The target, an alphaproteobacterial TfoX/Sxy family protein: MNRTDRPIAELKNMGPKTSVWLAEIGIHTERDLRQRGIIDAYIEVKARNPRIVNLMMLWALQGALMDINCLHLPDEIKAALKQDLINHT

The starting binder, a 124-residue nanobody: QVQLQESGGGLVQAGGSLRLSCTTSGFLSNVYAISWFRQAPGEEREFVGAIMSIGGSTDYADSVKGRFTISRDNAKNTFYLQMNSLKTEDTAVYYCAKSHTYTAGGEPELYNYWGQGTQVTVSS

A model of the two together, with the target as the first chain:
């Protein structure tokens, strides 16, 4: 069952601050996030707030799409996401 | 440039089997999903199943569970759809698609890249 129309703030790991950051780049719903992709979203949010945003934001985004607490994100997924960031640049 | 190309479609008798291939190139990400969709004339694209790039987890539409299997060839960038016990209602153009995200969804608009499709026709 796919609930892609949910507002960002309703996703696990997401709160008021992260919702505002994502809204500023045009991401208002889970559907928007899935279509943009979390790597592009992270890079854009990081570019706007480079001193505040760190890899925990990337874990939060991935965990939101998996509906798991980002503190429990598997290490193999974190490693793959780090590699995806490197490959993006 | 991300590219996907389906192959292996054709005419097959009901009860038979067919294996489709999705050959991929130009992937820049390690975290994604590959999904198969199908479309019969006059119908919307229907989710068939998906495989996640990390861990190899799969998911299937109820209509194909137990009959269809998605797998990946680790020696090449090719994904397979093995279709067994085919029925006439499985007749459709089959597409493979790639998303930007790890998790697969059943909605076609969540997929950023699509192949051109391959026709599967199941005769009675």
């Amino acid at each position: 069952m796919n609930r892609t129309d949910r507002p960002i703030a309703e996703l696990k790991n997401m709160g008021p601050k992260t919702s505002v950051w994502l809204a500023e780049i045009g991401i208002h719903t889970e559907r928007d996030l899935r279509q943009r992709g979390i790597i592009d979203a992270y890079i854009e949010v990081k570019a706007r707030n480079p001193r505040i945003v760190n890899l925990m934001m990337l874990w939060a985004l991935q965990g939101a799409l998996m509906d798991i607490n980002c503190l429990h994100l598997p290490d193999e997924i974190k490693a793959a996401l780090k590699q995806d960031l490197i490959n993006h640049t | 440039q991300v590219q996907l190309q389906e192959s292996g479609g054709g005419l097959v008798q009901a009860g038979g089997s067919l294996r489709l291939s999705c050959t991929t190139s130009g992937f820049l990400s390690n975290v994604y999903a590959i999904s198969w969709f199908r479309q019969a004339p006059g119908e919307e694209r229907e989710f068939v199943g998906a495989i996640m790039s990390i861990g190899g987890s799969t998911d299937y539409a109820d209509s194909v569970k137990g009959r269809f299997t998605i797998s990946r060839d680790n020696a090449k960038n090719t994904f397979y759809l093995q279709m067994n016990s085919l029925k006439t209602e499985d007749t459709a153009v089959y597409y493979c698609a790639k998303s930007h995200t790890y998790t697969a969804g059943g909605e076609p608009e969540l997929y950023n890249y699509w192949g051109q499709g391959t026709q599967v026709t199941v005769s009675s």

The site was mostly helical. The binder's CDR1 and CDR2 loops lay against target residues E76 to D84, while CDR3 reached the hydrophobic L65, M66 and I77, the basic R31 and R34, and N2 and T4 near the target's N-terminus. Numbering is sequential along each chain and follows no antibody scheme. Nothing was measured: every structure and every effect on binding was a computed prediction. Each design was compared with the incumbent, the best one up to that point.

The first design was N30I. Binder N30 had hydrogen-bonded to target D84 through both backbone and side chain. Predicted affinity stayed about level with the incumbent's, and the change was not kept. I30 retained the backbone bond and rested against target A80, Q83 and D84, apparently a fair exchange of polar contact for packing.

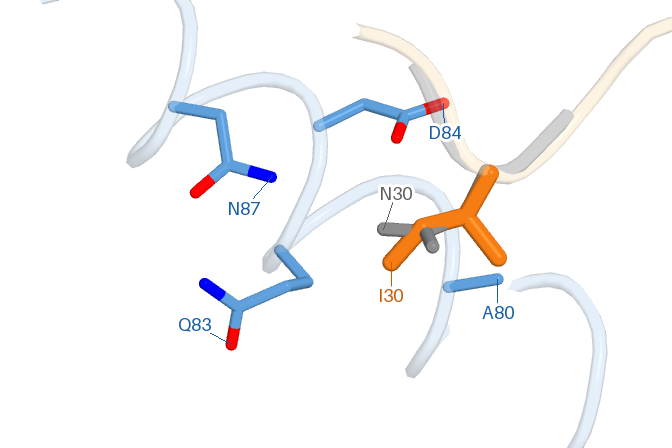
N30I beside target A80, Q83, D84 and N87, with the old side chain gray, the new one orange and target residues blue. In every panel, a dashed line is a polar contact in that particular model; the text goes by what most predictions agree on, which may be fewer bonds.

N30R+L110S altered the same asparagine and a leucine that lay against target R34. Once the pair was introduced, the modelled interaction weakened. Neither new residue could be placed reliably, so the contacts offered no explanation.

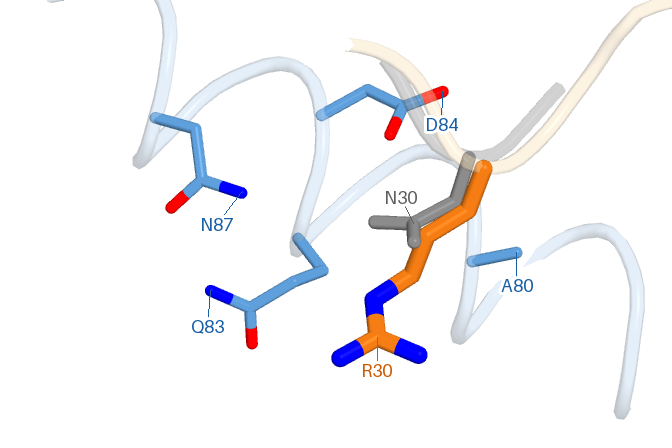
N30R with target A80, Q83, D84 and N87.

In L28I+T103D, binder L28 had grazed target D84 and N87, while T103 had hydrogen-bonded to target R34 and touched M66. The pair amounted to a neutral change for predicted binding. I28 made a backbone hydrogen bond to N87, and D103 made one to R34 but left M66. Small gains and losses may have cancelled.

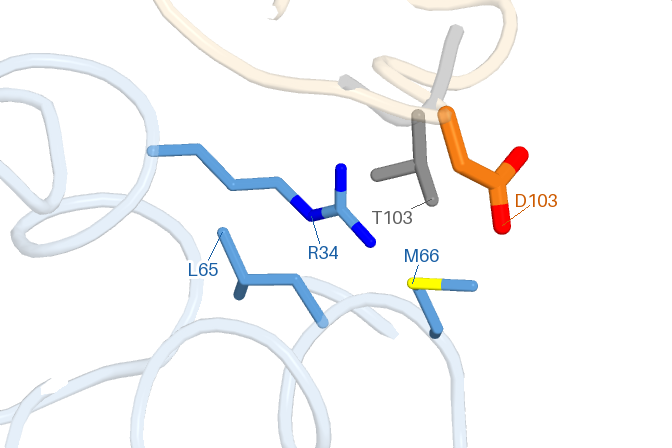
T103D with target R34, L65 and M66.

E109Q+N112Q replaced binder E109, a salt-bridge partner of target R31, and N112, which had no lasting contact. These changes did not appreciably alter the computed affinity. Q109 lost the bridge but made a backbone hydrogen bond to target Q35, which Q112 also brushed, perhaps offsetting the lost charge pair.

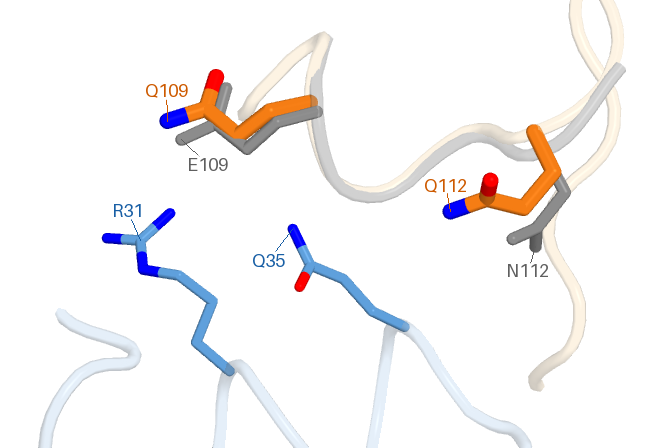
E109Q+N112Q with target R31 and Q35.

T101Q+L110Q put glutamines where the binder had leaned on target L65 and R34, respectively. The incumbent's predicted affinity was roughly retained. Q101 reached target I38 as well as L65 and Q110 stayed on R34, but binder E107 lost its salt bridge to target R31. The added packing may have balanced that loss.

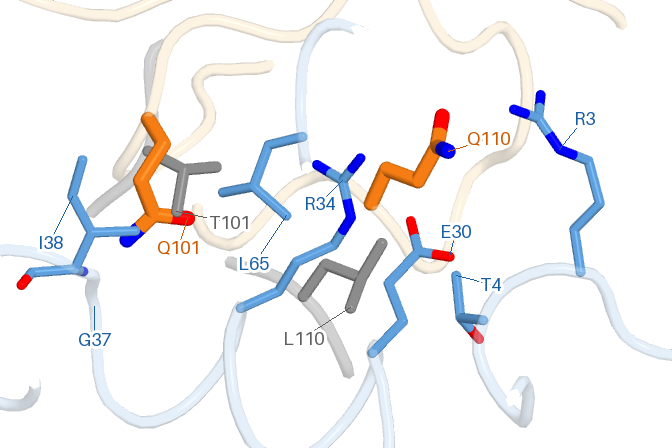
T101Q+L110Q with target residues including T4, R34, I38 and L65.

L110Q+N112H again changed the leucine on target R34, now with the normally unengaged binder N112. With both in place, the predicted interaction weakened, and no dependable pose emerged. L110Q had been tolerated beside T101Q, so either the histidine was costly or that earlier partner had masked a penalty.

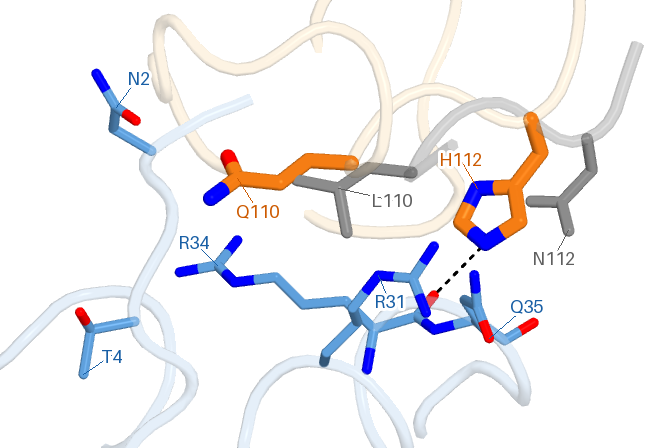
L110Q+N112H with target N2, T4, R31, R34 and Q35.

G55N gave a side chain to a CDR2 glycine that only skimmed target E76. It was a downgrade to predicted binding. The binder's placement was uncertain, but glycine fits tight spaces and unusual backbone angles, and the loop may have depended on either property.

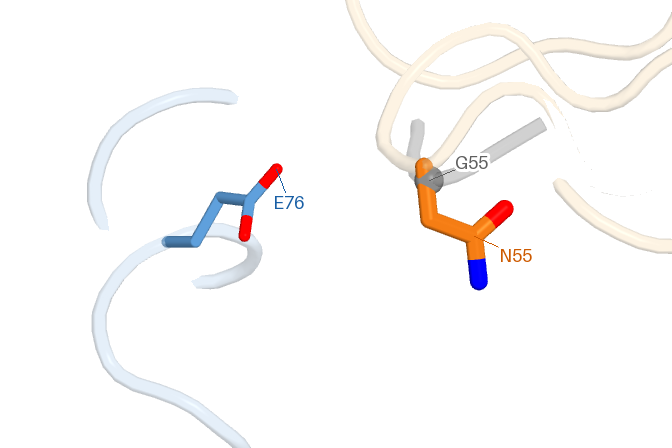
G55N with target E76.

V31I+T103V changed binder V31, which sat against target A80 and L81 with a backbone bond to D84, and T103, which met target R34 and M66. Together they decreased the binder's expected affinity. No trustworthy pose was available. Crowding by the larger isoleucine and loss of the threonine hydroxyl were both plausible causes.

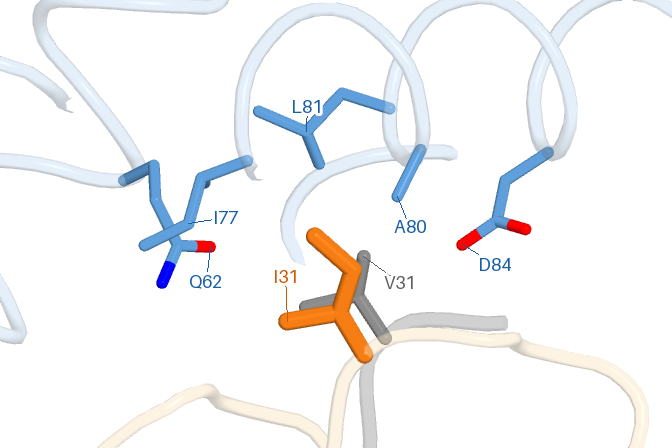
V31I with target Q62, I77, A80, L81 and D84.

N30I+E109D replaced the asparagine bonded to target D84 and shortened the acid paired with target R31. Predicted affinity improved, and this design became the incumbent. I30 lay against target A80, Q83 and D84 as in the first design, while D109 kept the salt bridge and added a backbone hydrogen bond to target Q35. Since N30I alone had been neutral, E109D probably supplied the gain, by itself or in combination.

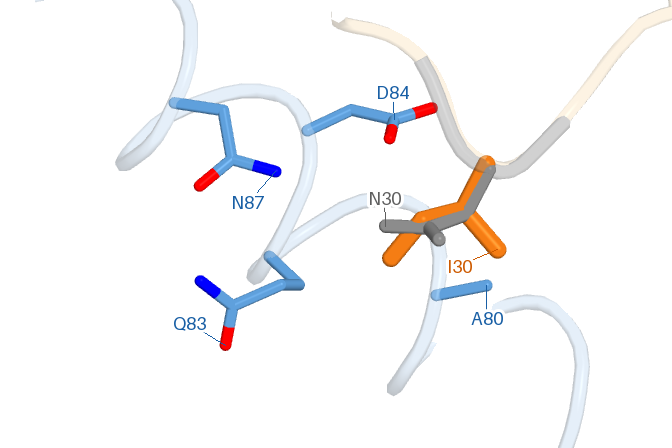
N30I, from N30I+E109D, with target A80, Q83, D84 and N87.

S29D changed a CDR1 serine in glancing contact with target D84. Once it was introduced, the modelled interaction strengthened, and the change was carried forward. D29 still only grazed D84, itself an acid, so the contacts did not explain the gain.

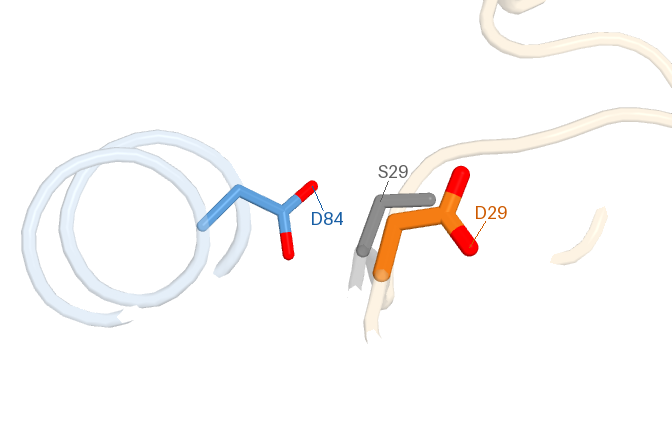
S29D with target D84.

D109E restored glutamate where the incumbent's aspartate engaged target R31 and Q35. This was a step down for computed binding. E109 kept the salt bridge but lost the hydrogen bond to Q35, suggesting that the shorter acid was better able to serve both partners.

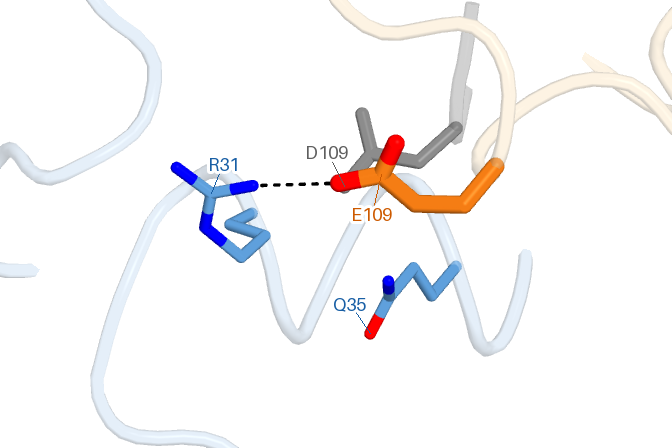
D109E with target R31 and Q35.

D29G+G55A changed two binder residues at the fringe of the interface, near target D84 and E76, respectively. The pair sharply decreased predicted affinity and left no reliable pose. It removed a favorable aspartate and again replaced G55, so both changes were suspects, but their shares could not be separated.

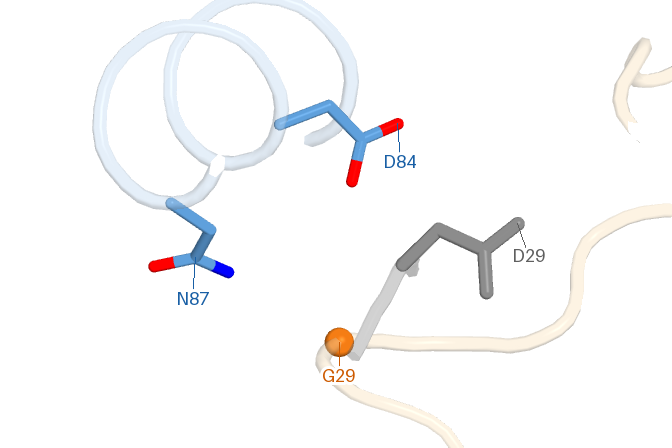
D29G with target D84 and N87.

I54W enlarged the CDR2 residue nestled against target E76, I77 and A80. Predicted affinity fell far below the incumbent's. W54 still met E76 and I77 but no longer A80. The broad, rigid indole probably could not settle against the helix as the compact isoleucine had.

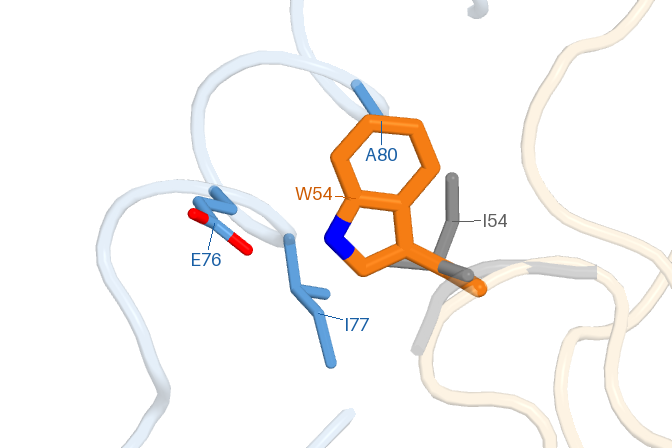
I54W with target E76, I77 and A80.

Y102R replaced a CDR3 tyrosine that rested on target M66 in the incumbent. With arginine there, the computed interaction weakened. R102 formed a salt bridge to target D84, touched I38 and made a backbone hydrogen bond to Q62. However, binder T101 lost target L65, binder D109 lost its bond to Q35, and binder D29 came close to the like-charged D84. The new bridge apparently did not repay the disturbance elsewhere.

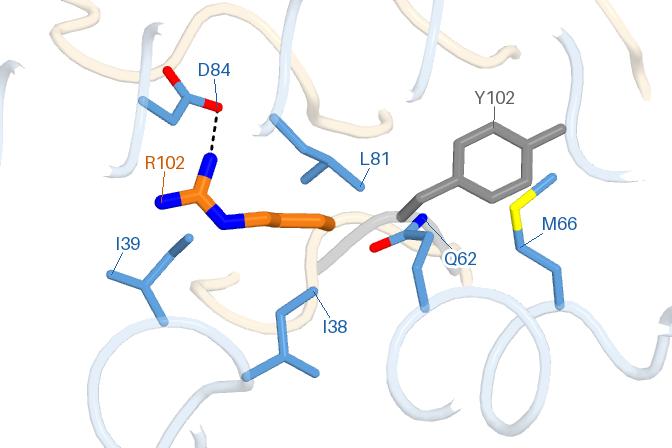
Y102R with target residues including I38, Q62, M66 and D84.

T101D+E107D changed binder T101, which lay on target R34 and L65, and E107, which hydrogen-bonded to target T4 and paired with R31. The result was about neutral for predicted binding, so the incumbent stayed. D101 gained a salt bridge to R34 and D107 kept the one to R31. The L65 contact, the T4 bond and binder D109's hydrogen bond to Q35 were lost, plausibly cancelling the benefit.

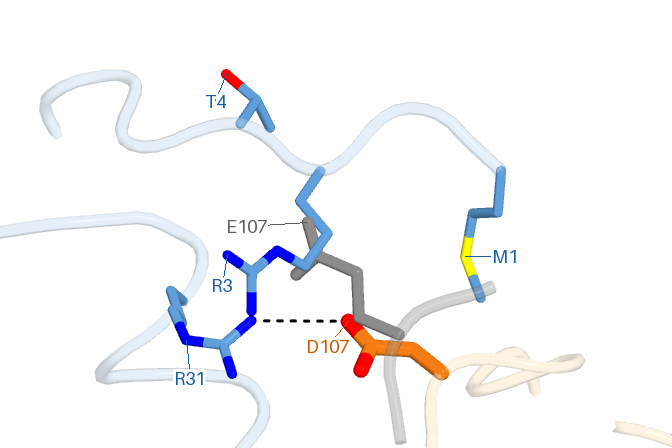
E107D with target M1, R3, T4 and R31.

Y102L put leucine in place of the tyrosine on target M66. This change greatly increased the binder's predicted affinity and was kept. L102 settled against target I77, and binder L110 gained contact with target T4. A smaller nonpolar side chain may have let CDR3 seat more snugly than either tyrosine or the long, charged arginine allowed.

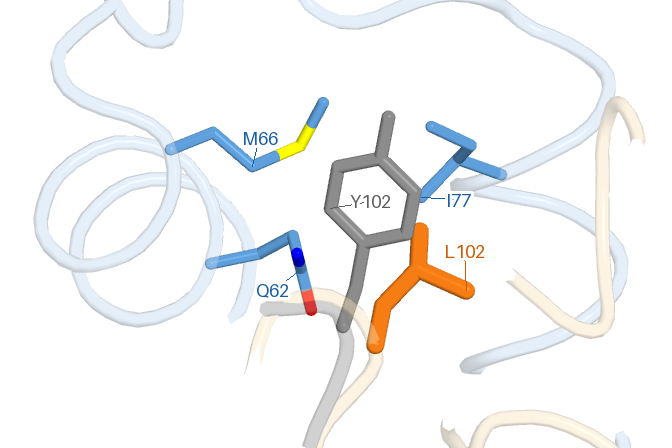
Y102L with target Q62, M66 and I77.

The best design overall carried S29D+N30I+Y102L+E109D. It was predicted to bind far better than the start, and its interface was modelled with confidence.

Its sequence: QVQLQESGGGLVQAGGSLRLSCTTSGFLDIVYAISWFRQAPGEEREFVGAIMSIGGSTDYADSVKGRFTISRDNAKNTFYLQMNSLKTEDTAVYYCAKSHTLTAGGEPDLYNYWGQGTQVTVSS

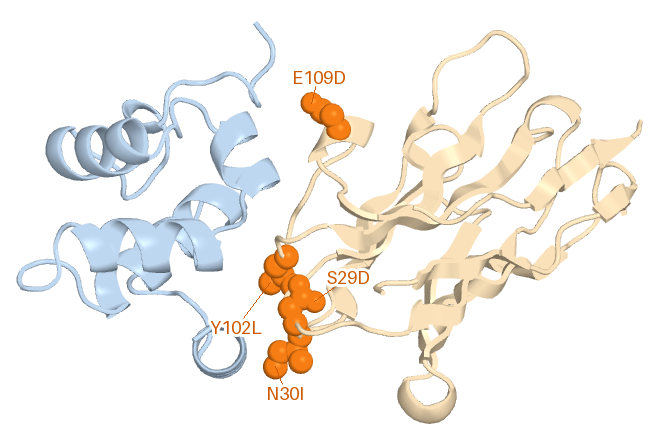
The final complex, with the target pale blue, the binder pale orange and the side chains that differ from the start as orange spheres.

For this target, the predictions favored compact hydrophobic side chains along its E76 to D84 helix. Binder I30 and V31 covered the area around target A80 and anchored their backbones to D84, although asparagine served about as well at position 30. Binder I54 and L102 both met target I77, and leucine at 102 gave the largest predicted gain. Aspartate was preferred to serine at binder position 29, for no evident structural reason.

At the target's basic patch, the favored arrangement placed binder acids 107 and 109 on R31, with aspartate at 109 also bonding to Q35. Binder T101, T103 and L110 surrounded target R34, with the threonines also reaching L65. Some substitutions at these three positions were tolerated, but no design containing one came out ahead.

The predictions argued against tryptophan at binder position 54, arginine at 102 and replacing G55, and less clearly against the changes tested only in unfavorable pairs. They gave no reward for an extra salt bridge that came at the cost of existing packing and hydrogen bonds.